Scientist: This site on the HTH-type transcriptional regulator immR mixes acidic, basic and neutral polar side chains with a few hydrophobic ones, mostly on helices. An antibody Fv has to accommodate those charges while finding surface to bury.

The target sequence is: MNFKSMGQKIKRARERKGYTQEELAERVNLSVQHISVIERGIKAPRLETFLNIANELDVDADYLLADLLNVSEQLTSNELYDMMAEVSKKEKRRILEVVKVLIEMADK

The starting Fv is: VH: QITLKESGPTLVKPTQTLTLTCTVSGFSLTRSAVHWIRQPPGKALEWLGVIFSRGKTHYNAAFMSRLTITKDNSKNQVVLTMNNMDPVDTATYYCARLHDDPLSLAYWGQGTLVTVSS VL: DIQMTQSPSSLSASVGDRVTITCKASQDVFIVLAWYQQKPGKAPKLLIYDATKRATGVPDRFSGSGYGTDFTFTISSLQPEDIATYFCQQQFDFPYTFGQGTKLEIK

Here is the predicted structure of the unmutated complex.
């Protein structure tokens, strides 16, 4: 099983929070090298470690696991997450207002 | 140029408290962790603990009850305090910045020999 | 704690010989294994990190291999200046732990 995609998503989420590997390691009580091998896809984290990382980085488990799961619906969520992470808080709010309108219109 | 240098007493009596200072140069304590490691004469190295860039510490459980690591970022100093010294604590004490991503080098102080005897 | 067991504890070899030192971890450390050289009265010097990668400025004759629990350090052609003690270290889990060292001498 290839954990490189999950590791890259953890790295991206960490960088978006402005954390170094050393800071994430400090916050989740792991060695810096332990974080490094998780992000490089060399090691899959145990469940408790995975949850601590996801909670510290404020990311959904489904996002992190999307490319390891058989169901492709997570791909759309991944794309939206990545797109929204690149915009300001003000723009996120504006985008969400448009999404609400589109969803309401989708009821035919 | 990155350097670390240990300073403090070289002779300590049993039961006394050891205080060693690591003075760093060429990098900021706000961006790197610093480790303390010791080596008893003729024996393996022993990792004592780390202080992270934001000040959290992690100690080797074997020394945890008598070990404290603190730092002063503005003075570039990391301080090791070890209570209740015993002759078995005789060792060369090092402070170090261990290799981490993306660095391919580790930096160790020259070490200071601390002898514990009456 | 992860125990690091190194063998041999001492080794005598001639200039030009291939030297091999092994290190075994009591638990999986993946690739998080370093090799150090220590000369008498000096601080350790990092030679190999991530099990296989040479640190900056380290000659090509030094190499490492292994993954998980079994690791090997090799000097392909021993030089006079390689007299030292060599040891492994894991940085995967706290406390960081070291092998007991291999004292290398030249015949």
């Amino acid at each position: 099983m290839n954990f490189k995609s999950m590791g890259q998503k953890i790295k991206r989420a960490r960088e978006r929070k402005g954390y170094t590997q050393e800071e994430l390691a400090e916050r989740v009580n792991l060695s810096v090298q332990h974080i490094s091998v998780i992000e490089r896809g060399i090691k899959a984290p145990r469940l408790e470690t995975f949850l601590n990382i996801a909670n510290e980085l404020d990311v959904d488990a489904d996002y992190l696991l999307a490319d390891l799961l058989n169901v492709s619906e997570q791909l759309t969520s991944n794309e939206l997450y990545d797109m929204m992470a690149e915009v300001s808080k003000k723009e996120k709010r504006r985008i969400l207002e448009v999404v609400k309108v589109l969803i309401e219109m989708a009821d035919k | 140029q990155i350097t670390l240098k240990e300073s403090g007493p070289t002779l300590v009596k049993p039961t006394q408290t050891l205080t060693l200072t690591c003075t760093v140069s060429g990098f900021s304590l706000t961006r790197s962790a610093v480790h303390w490691i010791r080596q008893p004469p003729g024996k393996a190295l022993e990792w004592l603990g780390v202080i992270f860039s934001r000040g959290k510490t992690h100690y080797n459980a074997a020394f945890m009850s008598r070990l404290t690591i603190t730092k002063d970022n503005s003075k570039n100093q990391v301080v090791l305090t070890m209570n209740n010294m015993d002759p078995v604590d005789t060792a060369t004490y090092y402070c170090a910045r261990l290799h981490d991503d993306p660095l391919s080098l580790a930096y160790w102080g020259q070490g200071t020999l601390v002898t514990v005897s009456s | 704690d992860i125990q690091m067991t190194q063998s041999p504890s001492s080794l005598s070899a001639s200039v030009g010989d291939r030297v091999t030192i092994t290190c075994k971890a009591s638990q999986d450390v993946f690739i998080v294994l370093a090799w150090y050289q220590q000369k008498p009265g000096k601080a350790p010097k990092l030679l190999i990190y991530d099990a296989t990668k040479r640190a900056t400025g380290v000659p090509d004759r030094f190499s490492g291999s292994g993954y998980g629990t079994d690791f090997t350090f090799t000097i392909s052609s021993l030089q006079p200046e390689d007299i030292a003690t060599y040891f492994c270290q894991q940085q995967f889990d706290f406390p960081y732990t070291f092998g007991q060292g291999t004292k290398l001498e030249i015949k």

Colleague: Every structure and binding outcome here is predicted rather than measured. Each chain is numbered sequentially. HC and LC mark the antibody's heavy and light chains, and unprefixed residues belong to the target.

Scientist: How does HC S53R compare with the starting design in affinity?

Colleague: It is predicted to fall far short. In CDR-H2, HC S53 makes backbone and side-chain hydrogen bonds with target E22. With arginine, no reliable complex emerges. Its charge suits glutamate, so its bulk may be the problem.

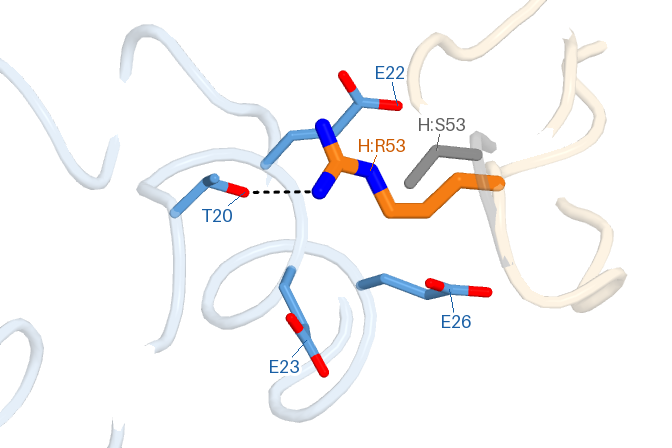
HC S53R is shown near target T20, E22, E23 and E26, with the old side chain gray, the new one orange and target residues blue. Throughout, dashed lines are the polar contacts of just the one model drawn; some don't hold up in repeat predictions, and the text doesn't count them.

Scientist: Is HC D100S + LC V32Y + LC K53L worth pursuing?

Colleague: No, predicted binding is much worse. HC D100 grazes target V32 and Q33, LC V32 rests against Q33, and LC K53 lies near the similarly charged R40. Removing that repulsion sounds useful, but the candidate has no dependable binding position, and no single change can be blamed.

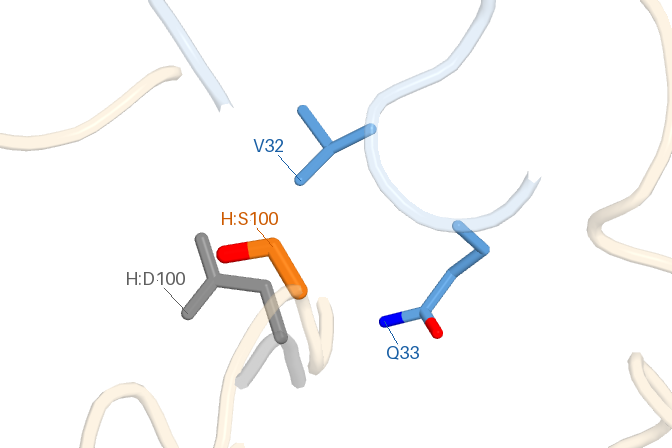
HC D100S is overlaid on the earlier pose beside target V32 and Q33.

Scientist: Does binding get worse or better with HC S32K + HC S53G + LC Q91L?

Colleague: Better, the prediction says. In CDR-H1, HC S32 has no steady contact, whereas lysine lies against target E22 and forms a salt bridge. HC G53 gives up the serine's bonds to E22, while HC A33 gains a backbone hydrogen bond there. In CDR-L3, LC L91 stays against Q33 but loses a backbone bond to S31. The new charge pair plausibly outweighs the losses, though its effect is not isolated. All three changes carry forward.

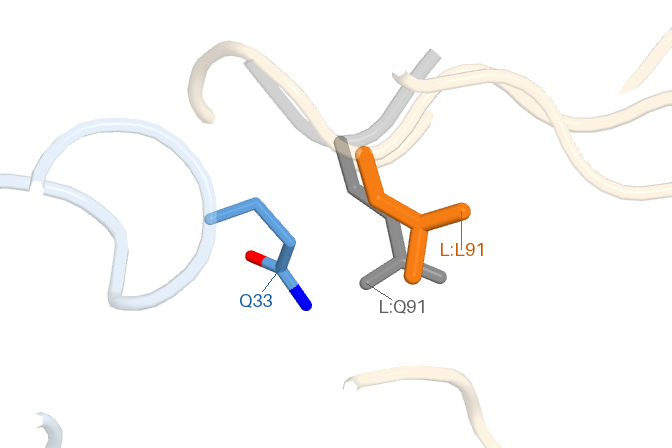
LC Q91L is shown beside target Q33.

Scientist: Is HC R31K + HC L103K + LC D50S harmful or helpful?

Colleague: Very harmful, apparently, with no credible complex predicted. HC R31 only brushes the target, but HC L103 in CDR-H3 contacts V32 and Q33, and LC D50 forms a salt bridge with R40. Burying a lysine or losing that bridge could each be costly.

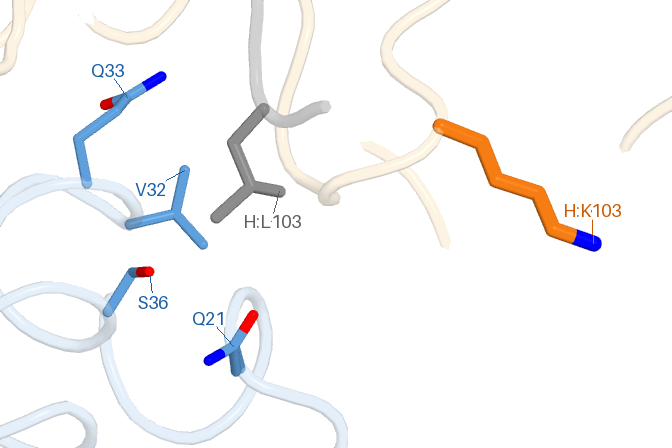
HC L103K is overlaid on the earlier pose near target Q21, V32, Q33 and S36.

Scientist: Evaluate the effect of LC I31G on affinity.

Colleague: Predicted affinity decreases sharply. LC I31 in CDR-L1 sits against target I42, and the glycine candidate cannot be placed reliably. Glycine removes the hydrophobic side chain and may also loosen the loop.

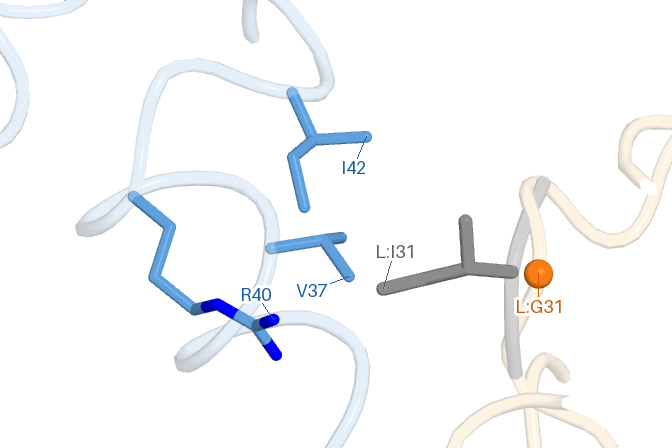
LC I31G is overlaid on the earlier pose near target V37, R40 and I42.

Scientist: Give a verdict on LC F92N: tighter, looser or the same?

Colleague: Far looser, as modelled. LC F92 lies against target H34, V37 and K43, with a backbone hydrogen bond to S31. Asparagine leaves the binding position uncertain, perhaps because a small polar group covers this patch poorly.

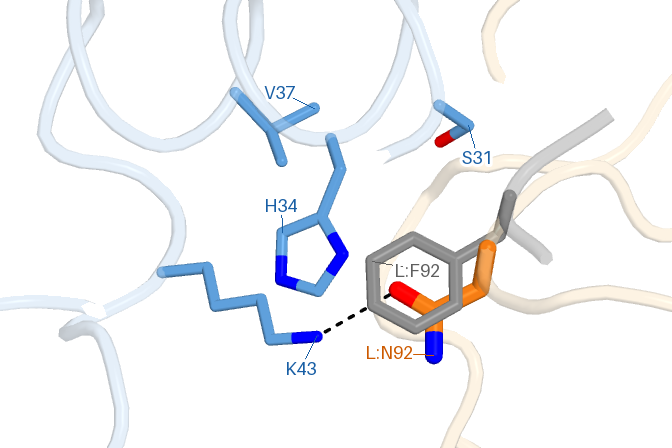
LC F92N is shown with target S31, H34, V37 and K43.

Scientist: How does HC A33N + HC F52R + HC L98W compare with the best design so far?

Colleague: It falls far short in predicted binding. HC A33 makes a backbone bond with target E22, HC F52 rests on E26, and HC L98 skims E22, V32 and Q33. No convincing complex forms with the replacements. Crowding or loss of the phenyl ring could explain that.

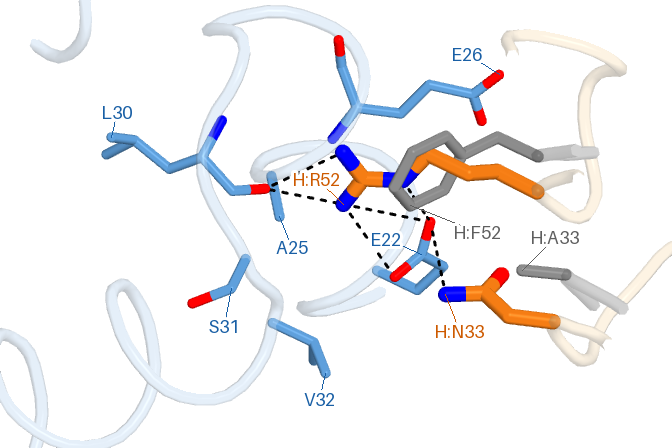
HC F52R + HC A33N is shown with target E22, A25, E26, L30, S31 and V32.

Scientist: Is LC F94L worth pursuing?

Colleague: No, it is expected to bind much worse. LC F94 in CDR-L3 contacts target S31, and leucine yields no trustworthy arrangement. Both are hydrophobic, so the ring's shape or reach may matter, although that contact alone hardly explains so large a loss.

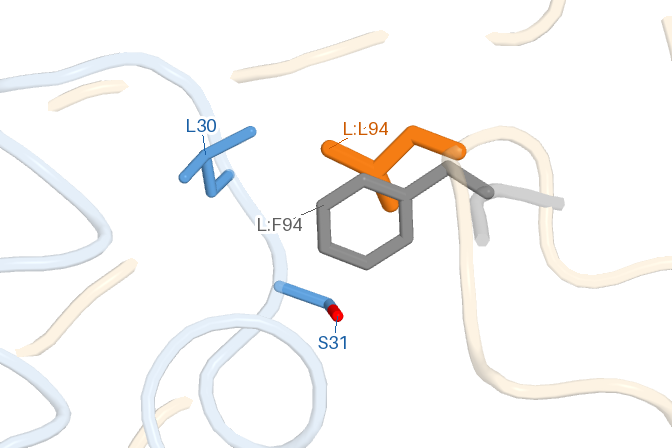
LC F94L is shown beside target L30 and S31.

Scientist: Does binding get worse or better with HC F52W?

Colleague: Better, by prediction. Phenylalanine contacts target E26, while tryptophan also reaches E22 and A25. The broader ring probably covers more of the helix, including the alanine methyl and the glutamates' carbon stems. HC K56 also gains contact with N29. This change is kept.

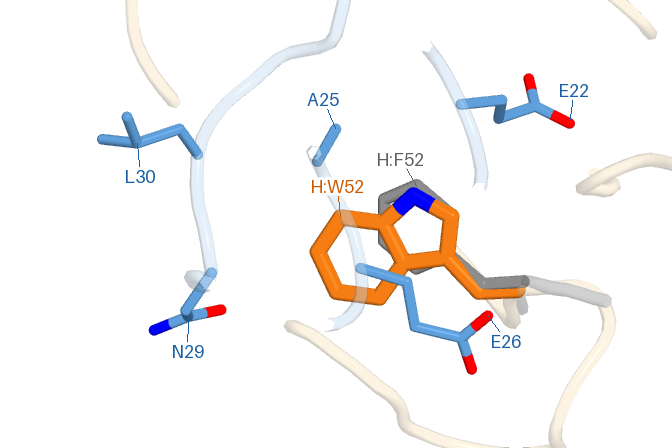
HC F52W is shown with target E22, A25, E26, N29 and L30.

Scientist: Is LC F30Y + LC F92L harmful or helpful?

Colleague: Helpful, as computed. LC Y30 lies against target I42 and K43, as the phenylalanine does. LC L92 retains the backbone bond to S31 and the contact with H34, but gives up V37 and K43. A ring therefore seems dispensable there, although the contacts do not explain the gain. Both changes join the best design so far.

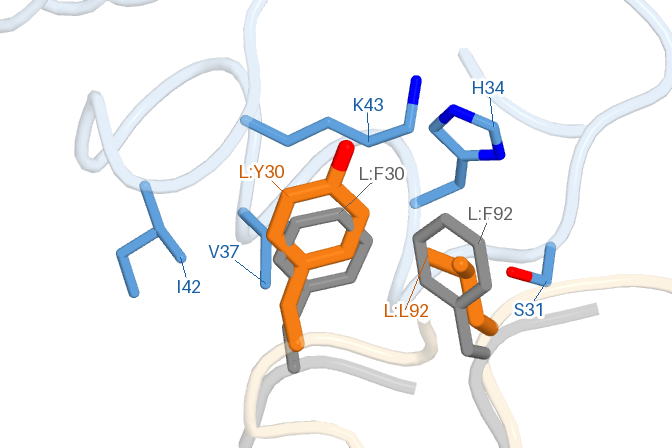
LC F92L + LC F30Y is shown with target S31, H34, V37, I42 and K43.

Scientist: Evaluate the effect of HC R31K + HC R54E + HC H58N.

Colleague: There is no discernible effect on predicted affinity, so none is kept. HC E54 turns a like-charge pairing with target R27 into a salt bridge, but puts negative charge near E26, and these may cancel. HC N58 preserves the hydrogen bond to N29, and HC K31 remains marginal at E22.

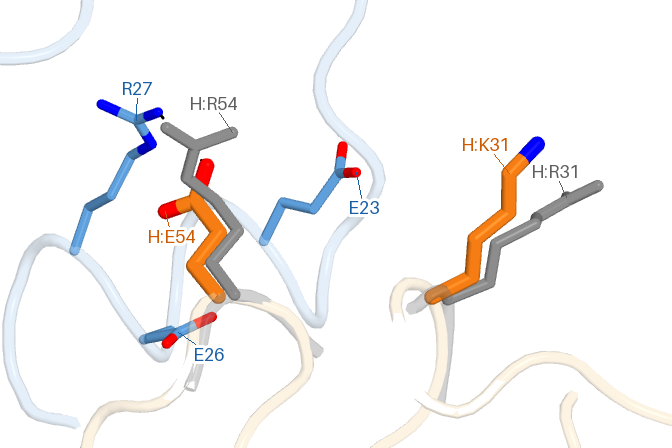
HC R54E + HC R31K is shown with target E23, E26 and R27.

Scientist: Give a verdict on HC H58N + LC D93E: tighter, looser or the same?

Colleague: About the same, as modelled. HC N58 again bonds to target N29. LC E93 loses the aspartate's hydrogen bond to H34 and only grazes S31, suggesting that bond is not essential. Neither change is kept.

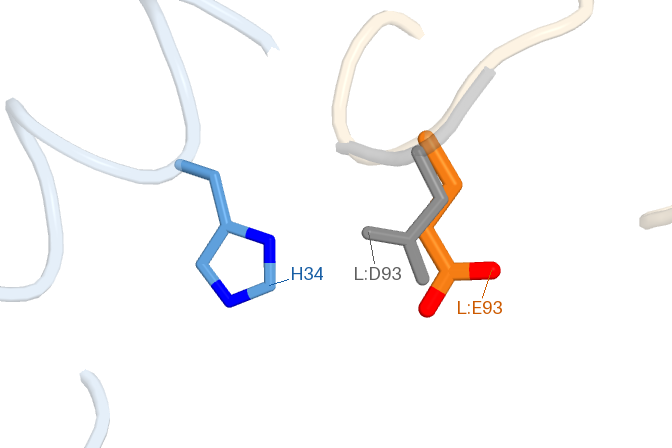
LC D93E is shown beside target H34.

Scientist: How does LC Y30Q + LC L92H compare with the best design so far?

Colleague: Its predicted affinity is far lower. LC Q30 still touches target K43 and bonds to the backbone of A44, but leaves I42. LC H92 stays against H34, with its backbone bond moving there from S31. HC L103 also loses its hold on Q33. The new polar contacts seem a poor exchange for nonpolar packing.

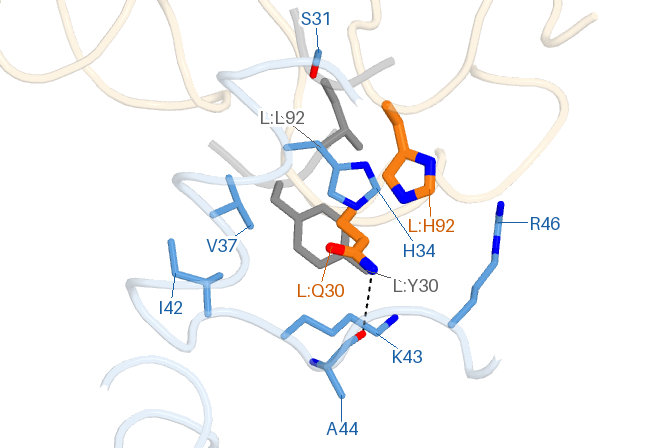
LC L92H + LC Y30Q is shown with target residues including S31, H34, I42, K43 and A44.

Scientist: Is HC T57I + HC H58N worth pursuing?

Colleague: Not for binding, which is predicted to be essentially unchanged. HC position 57 has no steady contact with either side chain, and HC N58 maintains the bond to target N29. The best design so far stands.

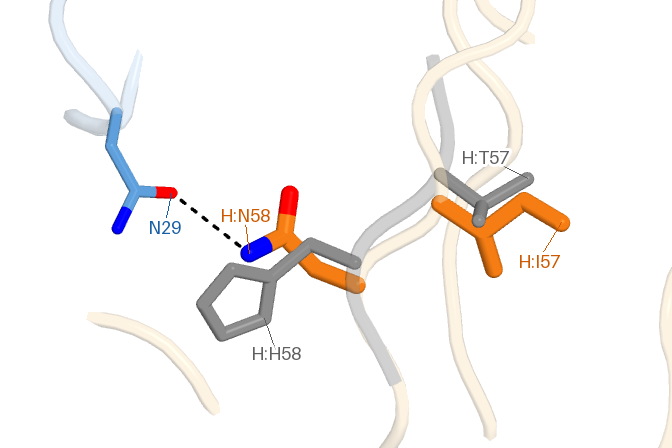
HC H58N + HC T57I is shown beside target N29.

Scientist: Does binding get worse or better with HC R31K + HC L98K + LC D93T?

Colleague: Worse, according to the prediction. HC K31 stays peripheral. HC K98 presses against target V32 and Q33, which leucine only skims, and hydrogen-bonds to Q33. However, LC Y96 loses its bond and packing with Q33, and LC T93 loses the bond to H34. The lysine may displace a better partner or pay a price for burying its charge.

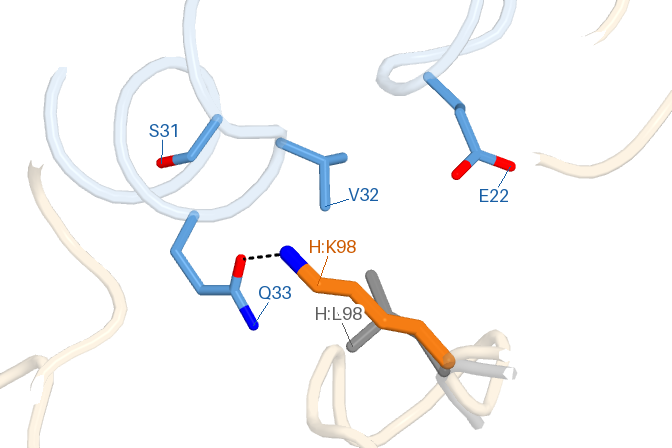
HC L98K is shown with target E22, S31, V32 and Q33.

Scientist: Is HC K32M + HC W52D + LC F94I harmful or helpful?

Colleague: Very harmful to predicted binding. HC M32 loses the salt bridge to target E22, HC D52 replaces the ring on A25 and E26 with a negative charge beside E26, and LC I94 loses contact with L30 and S31. Backbone bonds from HC G55 and HC K56 to E26 also disappear. Any of the changes could contribute.

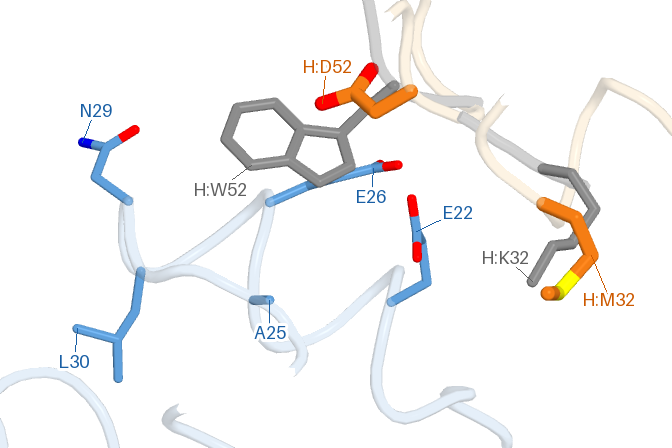
HC W52D + HC K32M is shown with target E22, A25, E26, N29 and L30.

Scientist: Which design is best overall?

Colleague: It carries HC S32K + HC F52W + HC S53G + LC F30Y + LC Q91L + LC F92L. Its interface is confidently modelled, and it is predicted to bind far better than the start.

Its sequence is: VH: QITLKESGPTLVKPTQTLTLTCTVSGFSLTRKAVHWIRQPPGKALEWLGVIWGRGKTHYNAAFMSRLTITKDNSKNQVVLTMNNMDPVDTATYYCARLHDDPLSLAYWGQGTLVTVSS VL: DIQMTQSPSSLSASVGDRVTITCKASQDVYIVLAWYQQKPGKAPKLLIYDATKRATGVPDRFSGSGYGTDFTFTISSLQPEDIATYFCQQLLDFPYTFGQGTKLEIK

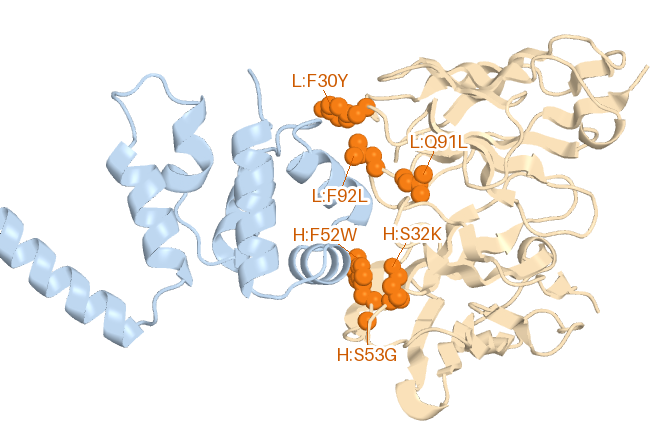
The final complex shows the target in pale blue and the binder in pale orange, with side chains that differ from the start as orange spheres.

Scientist: What does this target want from a binder?

Colleague: Along the acidic helix, the predictions favor a broad aromatic at HC 52 over target A25 and E26, the only gain traced to a single change. The favored design also offers E22 a positive side chain at HC 32, keeps HC 53 small, and holds E26 through CDR-H2 backbone bonds. Either histidine or asparagine at HC 58 serves N29.

Elsewhere, they favor nonpolar cover: HC L103 on target V32 and Q33, LC L91 and LC Y96 on Q33, an aromatic at LC 30 and isoleucine at LC 31 on I42, a hydrophobic side chain at LC 92 on H34, and LC F94 on L30 and S31. LC D50 supplies the countercharge to R40.

The predictions argue directly against arginine at HC 53, glycine at LC 31, asparagine at LC 92 and leucine at LC 94. Less certainly, because those changes come in groups, they discourage charged side chains at HC 52, HC 98 and HC 103.